The starting design was a 64-residue helical minibinder, modelled with its third and fourth helices and the loop between them lying against strands and loops of a putative acetyltransferase from Smittium. All structures and effects described here were computed, and none has been confirmed by experiment.

Target sequence: MISGDLFHGGAPKLDSLRLKAIVLIHQMQSSYNDKEERVRLTKELLGTCGETNYLELYAYFDYDCGRVDIGNDVMFGPNVQIYTISHPLESHKSVSVLGFPRPIKIGDNVWIGGGAIILPGITIGNNSVVAAGSIVTKDVPENVVVAGNPAKFMKKIDK

Starting design: ESEVYKELREIAENIEDENIKKEFFRAVEQLEKQPGLEEILKSALTFPGPEGQLRFLKKFVPDN

From binder helix 3, Leu37 rested on target Lys155, and Ile40 on target Val145, Met154 and Lys155, while Ser43 and Thr46 formed hydrogen bonds to the target backbone at Ala132 and Gly114, respectively. In the binder loop, Phe47 lay against target Met75, Gly77 and Trp111, and Pro48 against target Glu56. From helix 4, Arg55, Phe56 and Lys59 gathered around target Trp111, and Phe60 covered target Val145 and Ile157. Each candidate was made from the best design so far and compared with it.

## Candidate 1: positions 55 and 60

Changing Arg55 to Tyr and Phe60 to Ile, both in helix 4, gave a predicted loss. Arg55 had lain against target Trp111, and Phe60 against target Val145 and Ile157. The edited binder could not be placed reliably, so its contacts were unknown and neither edit could be singled out. The starting design was retained.

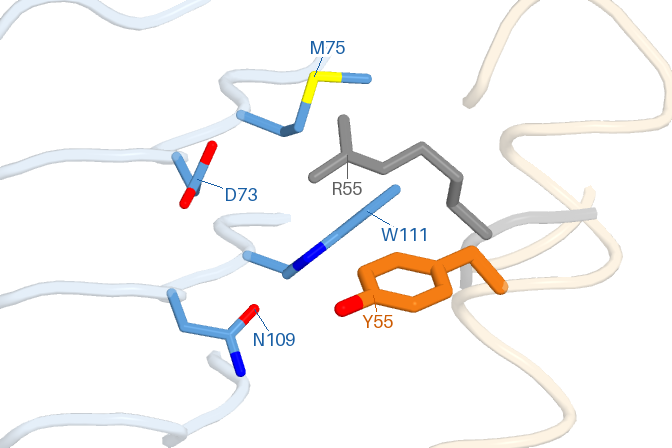
Binder Arg55 to Tyr near target Asp73, Met75, Asn109 and Trp111, with the old side chain in gray, the new one in orange and target residues in blue. Each close-up shows one of several predicted models, with close polar atoms joined by dashes; some don't hold up in repeat predictions, and the text doesn't count them.

## Candidate 2: positions 55 and 56

Arg55 to Glu and Phe56 to Gln were together predicted to destabilize the complex. Both original helix 4 residues had touched target Trp111, and Phe56 had also reached target Val129. No dependable arrangement emerged for the candidate. An acid and a polar amide may be poorer partners for an indole ring than a cation and an aromatic ring, but their effects were not separated. Both edits were dropped.

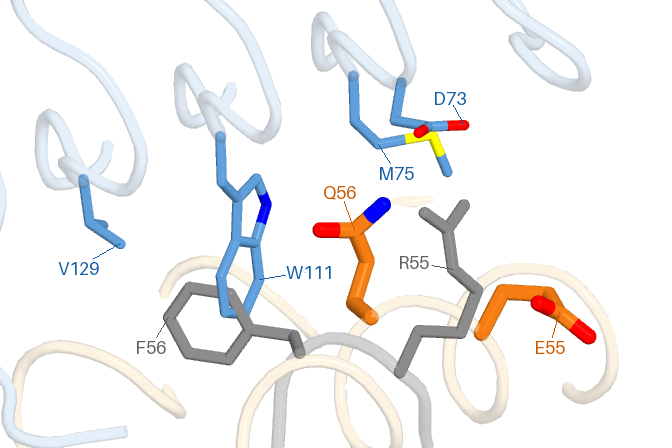
Binder Arg55 to Glu and Phe56 to Gln beside target Asp73, Met75, Trp111 and Val129.

## Candidate 3: position 59

Lys59 to Leu, in helix 4, produced a predicted gain. The lysine had hydrogen-bonded to the backbone of target Asn109 and Asn127 and leaned on target Trp111 and Val129. Leucine kept only the Trp111 contact, while binder Phe47 gained contacts with target Phe76, Ile112 and Gly113. A nonpolar side chain may have spared the cost of partly burying a charge and let the loop settle more closely, outweighing the lost hydrogen bonds. The edit was carried forward.

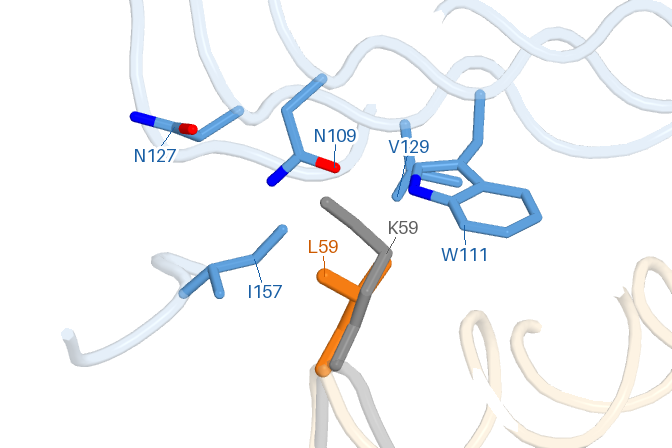
Binder Lys59 to Leu with target Asn109, Trp111, Asn127, Val129 and Ile157.

## Candidate 4: positions 47 and 56

Phe47 to Tyr in the loop, with Phe56 to Tyr in helix 4, led to a large predicted loss. Phe47 had nestled against target Met75 through Gly77 and Trp111 through Gly113, and Phe56 against target Trp111 and Val129. The candidate's position on the target was uncertain. An added hydroxyl needs room and a hydrogen-bond partner, which one or both sites may have lacked. Neither edit was kept.

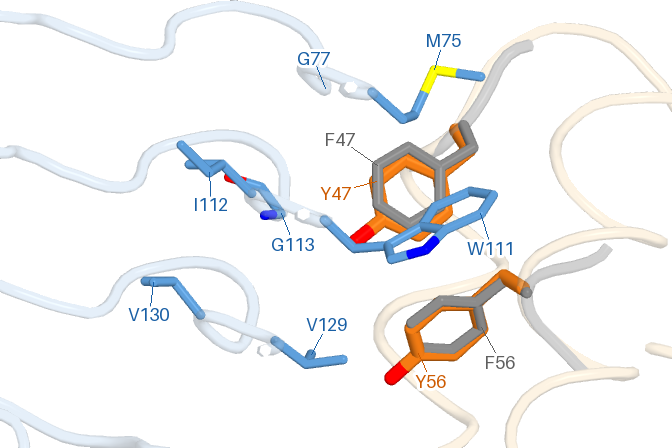
Binder Phe47 to Tyr and Phe56 to Tyr among target residues including Met75, Gly77, Trp111 and Val129.

## Candidate 5: positions 6 and 48

The pair Lys6 to Arg, in helix 1, and Pro48 to Gly, in the loop, was predicted to stabilize the complex. Position 6 had no consistent contact with the target before or after. In the best design so far, Pro48 had rested on target Tyr54, Glu56 and Met75; glycine instead made a hydrogen bond from its backbone to target Glu56. Unlike proline, glycine is flexible and has a backbone NH, which could suit a neighboring carboxylate. That was a plausible source of the gain, although neither edit was tested alone. Both were carried forward.

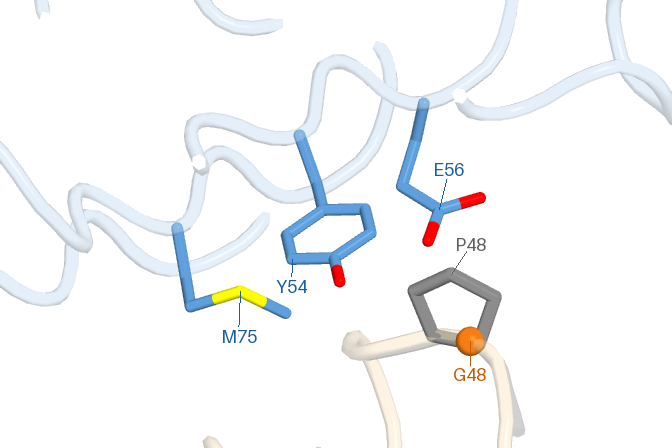
Binder Pro48 to Gly next to target Tyr54, Glu56 and Met75.

## Candidate 6: positions 56 and 63

With Phe56 to Leu in helix 4 and Asp63 to Ser in the C-terminal tail, there was a large predicted loss. Leucine still met target Trp111 but no longer reached target Val129, while position 63 only grazed target Lys159 in either form. Binder Thr46 lost its hydrogen bond and packing with target Gly114, and binder Arg55 moved from target Trp111 to Asp73. Binder Phe47 and Leu59 picked up target Pro78 and Asn127, respectively. The smaller side chain at 56 may have shifted the whole interface, though its effect was not isolated. The edits were discarded.

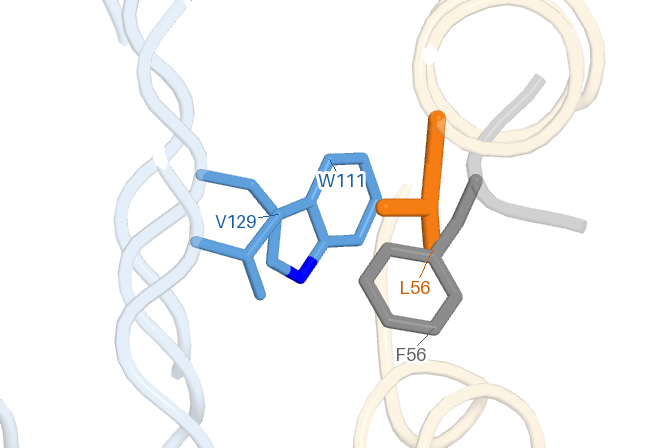
Binder Phe56 to Leu with target Trp111 and Val129.

## Candidate 7: position 52

Editing Gly52 to His in helix 4 brought a predicted gain. Glycine had only brushed target Met75 and Trp111, whereas histidine lay against target Tyr54 and Met75. Its ring probably filled vacant space, covering aromatic and sulfur-containing side chains that binder Pro48 had once touched. His52 became part of the best design so far.

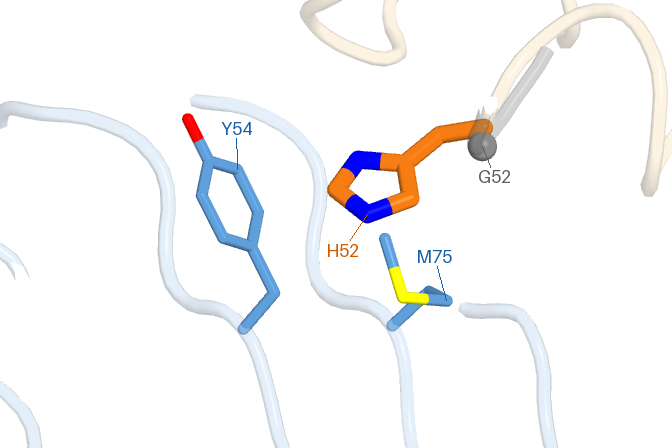
Binder Gly52 to His beside target Tyr54 and Met75.

## Candidate 8: position 39

Glu39 to Ile, in helix 3, left predicted stability essentially unchanged. Glutamate had made no lasting contact with the target, and isoleucine reached target Met154. The added nonpolar contact apparently offered little net benefit, perhaps because binder Ile40 already touched that methionine. Glu39 stayed.

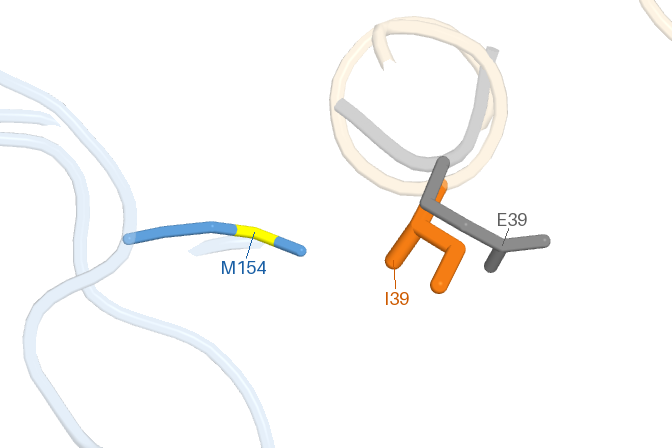
Binder Glu39 to Ile near target Met154.

## Candidate 9: position 43

The helix 3 edit Ser43 to Thr was predicted to be about neutral. Threonine preserved the hydrogen bond to the backbone of target Ala132 and added a contact with target Ala131, consistent with keeping a hydroxyl and gaining a methyl group. Target Lys159 also acquired a backbone hydrogen bond from binder Lys58 and a salt bridge with binder Asp63. These additions brought no clear advantage, and this candidate was not adopted.

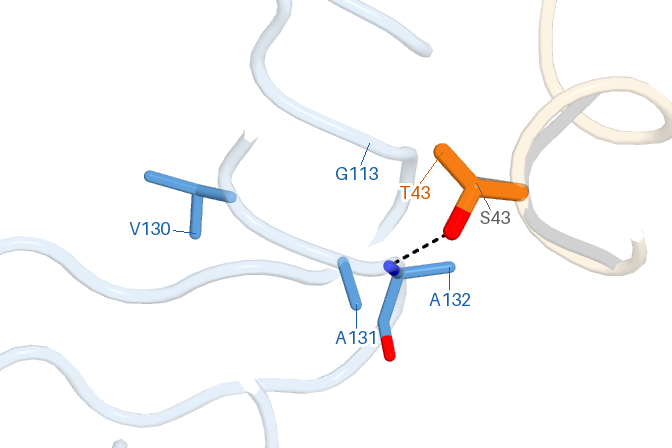
Binder Ser43 to Thr with target Gly113, Val130, Ala131 and Ala132.

## Candidate 10: positions 47 and 59

Combining Phe47 to Leu in the loop with Leu59 to Phe in helix 4 was predicted to destabilize the complex greatly. Phe47 had spanned the target segments around Met75 and Trp111, and Leu59 had touched target Trp111. No trustworthy placement was found for the candidate. Leucine may have been unable to replace the broad, flat ring at 47, but the added bulk at 59 could also have been responsible. Both edits were set aside.

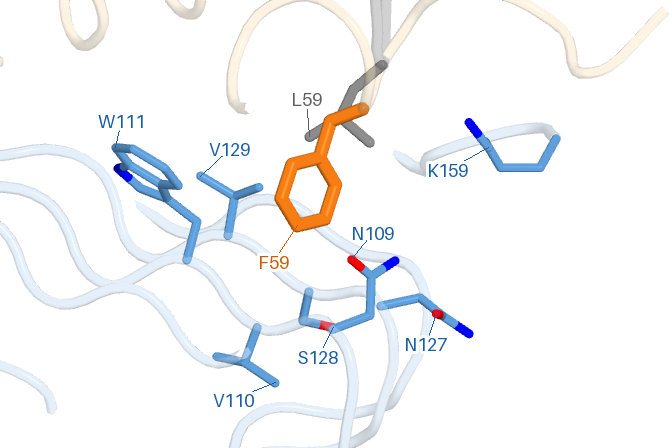
Binder Leu59 to Phe among target residues including Asn109, Trp111, Asn127 and Val129.

## Candidate 11: position 58

Lys58 to Val, in helix 4, caused a large predicted loss. Lysine had made only glancing contact with target Lys159. Valine formed a backbone hydrogen bond to that residue, and binder Asp63 gained a salt bridge with it, so the contacts did not explain the result. Valine's low helix propensity was one possible cause. Lys58 was retained.

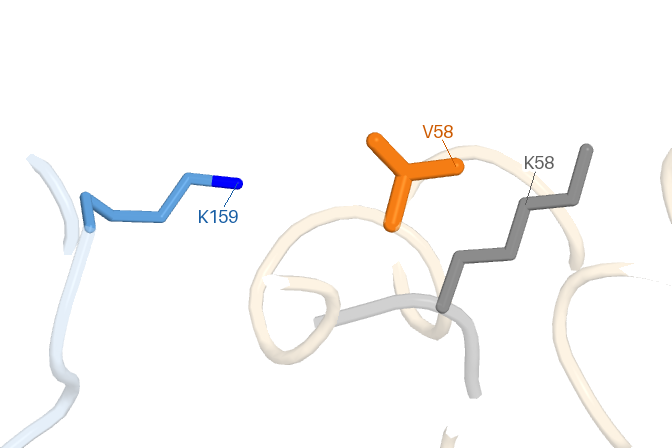
Binder Lys58 to Val near target Lys159.

## Candidate 12: positions 59 and 62

For Leu59 to Phe in helix 4 and Pro62 to Ser in the tail, the outcome was a large predicted loss. Phenylalanine kept leucine's contact with target Trp111 and extended to target Asn127, Val129 and Ile157. Position 62 had no persistent target contact in either form. The wider contacts did not account for the loss; crowding at 59 or a looser tail might have. Both candidates carrying Phe59 fared poorly, but each had a second edit. Neither change was kept.

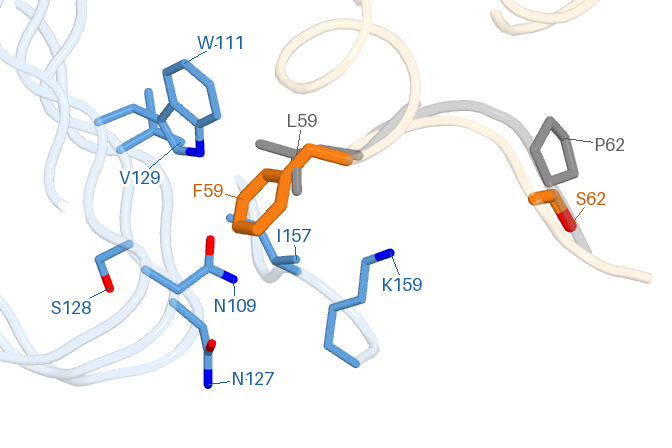
Binder Leu59 to Phe and Pro62 to Ser, with target residues including Trp111, Asn127, Val129 and Ile157.

## Candidate 13: position 40

Ile40 to Ala, in helix 3, was predicted to destabilize the complex strongly. Isoleucine had bridged target Val145, Met154 and Lys155, whereas alanine reached only Met154. New contacts from binder Glu39 to target Met154, and from binder Lys58 and Asp63 to target Lys159, did not compensate. This single edit suggested that these target strands needed a sizable nonpolar side chain to cover them. Ile40 remained.

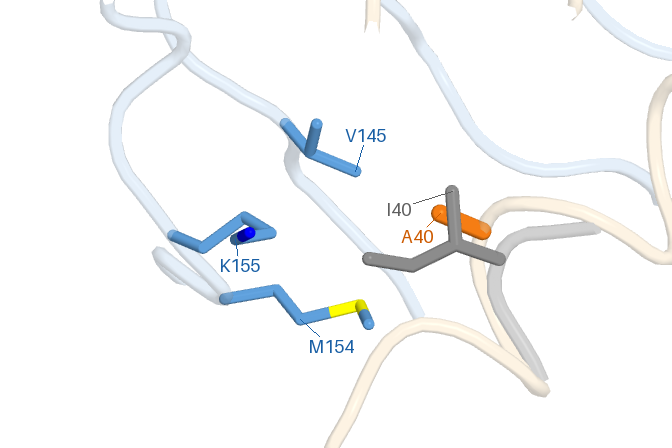
Binder Ile40 to Ala with target Val145, Met154 and Lys155.

## Candidate 14: positions 43 and 61

Ser43 to Val in helix 3 and Val61 to Asp in the tail resulted in a large predicted loss. Valine at 43 touched target Ala131 but had no hydroxyl for the hydrogen bond to target Ala132. Position 61 lost its faint contact with target Lys159, and binder Phe47 withdrew from target Ile112 and Gly113. Because the similarly shaped threonine had been tolerated at 43, the missing hydroxyl was a reasonable suspect, although the new charge at 61 could not be excluded. The pair was rejected.

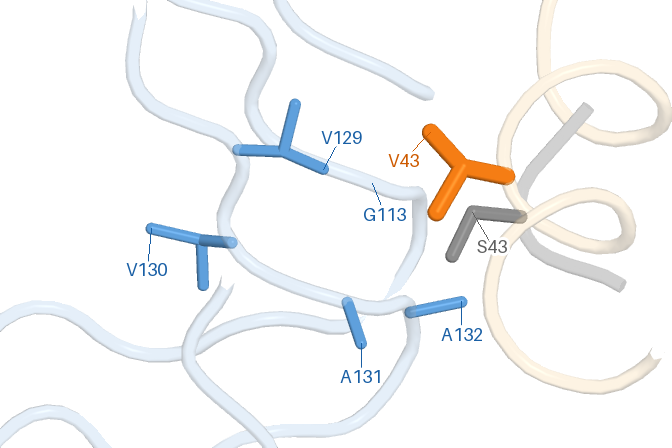
Binder Ser43 to Val near target Gly113, Val129, Val130, Ala131 and Ala132.

## Candidate 15: positions 37 and 43

Together, Leu37 to Met and Ser43 to Thr, both in helix 3, yielded a predicted gain. Methionine only skimmed target Lys155, on which leucine had rested. Threonine kept the hydrogen bond to the backbone of target Ala132 and pressed against both that residue and target Ala131. Binder Glu39 now met target Met154, and binder Asp63 formed a salt bridge with target Lys159. Since Thr43 alone had been neutral, the gain seemed to depend on Met37 or on the combination, though the contacts did not show why. Both edits were carried forward.

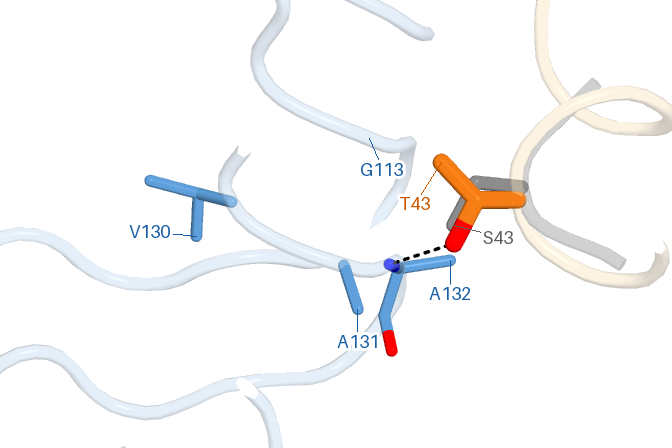
Binder Ser43 to Thr beside target Gly113, Val130, Ala131 and Ala132.

## Candidate 16: positions 55 and 63

Arg55 to Met in helix 4, with Asp63 to Glu in the tail, was predicted to destabilize the complex. Methionine maintained the contact with target Trp111, and glutamate the salt bridge with target Lys159, but binder Phe47 lost touch with target Met75. Arginine's flat, charged end may suit the indole especially well. That would fit the losses with Tyr, Glu and Met at 55, although none was tested alone. The edits were not retained.

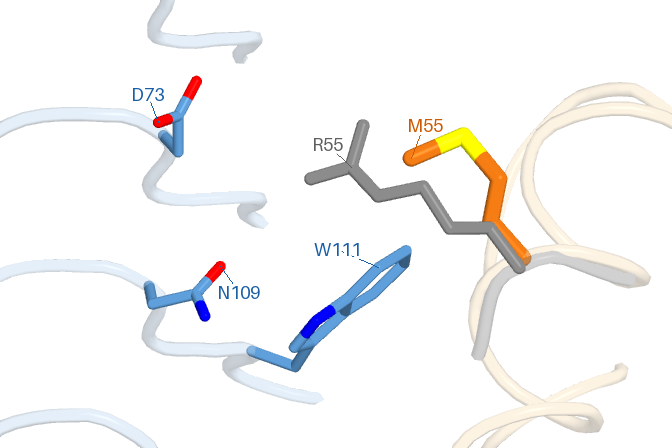
Binder Arg55 to Met with target Asp73, Asn109 and Trp111.

## The final design

Candidate 15 was the best overall, with a large predicted gain over the start and a confidently modelled interface. It carried Lys6 to Arg, Leu37 to Met, Ser43 to Thr, Pro48 to Gly, Gly52 to His and Lys59 to Leu.

Final design: ESEVYRELREIAENIEDENIKKEFFRAVEQLEKQPGMEEILKTALTFGGPEHQLRFLKLFVPDN

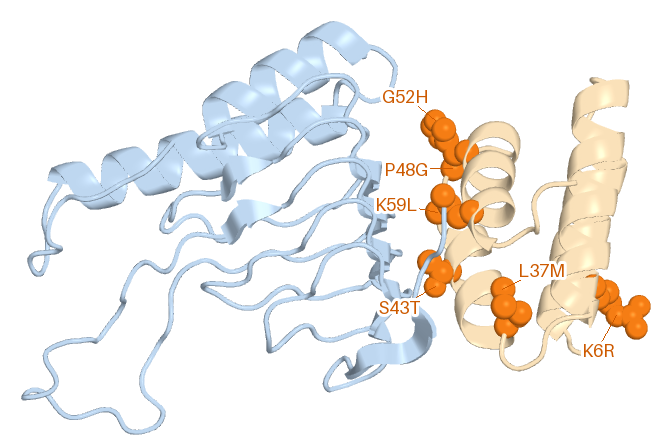
The whole final complex, with the target in pale blue, the binder in pale orange and side chains that differ from the start as orange spheres.

## What the predictions favored

The predictions favored a largely nonpolar cluster around target Trp111, formed by binder Phe47, Phe56 and Leu59 with Arg55 alongside. Next to it, they preferred a histidine ring at binder position 52 over target Tyr54 and Met75. Bulky hydrophobic side chains at binder positions 40 and 60 covered the target patch of Val145, Met154 and Ile157. Single edits supported Ile40, His52 and Leu59, while the other preferences rested on paired edits.

Polar contacts completed the modelled interface. Small hydroxyl-bearing side chains at binder positions 43 and 46 bonded to the target backbone at Ala132 and Gly114, the backbone of binder Gly48 bonded to target Glu56, and binder Val61 and Asp63 held target Lys159 through a backbone hydrogen bond and a salt bridge.

The predictions argued against shrinking binder Ile40 to alanine or placing valine at 58. With less certainty about the individual edits, they also disfavored replacing the phenylalanines at 47, 56 and 60, exchanging Arg55, removing the hydroxyl at 43 or putting phenylalanine at 59. Extra contacts alone were a poor guide, since new bonds to target Lys159 accompanied predicted gains, losses and unchanged stability alike.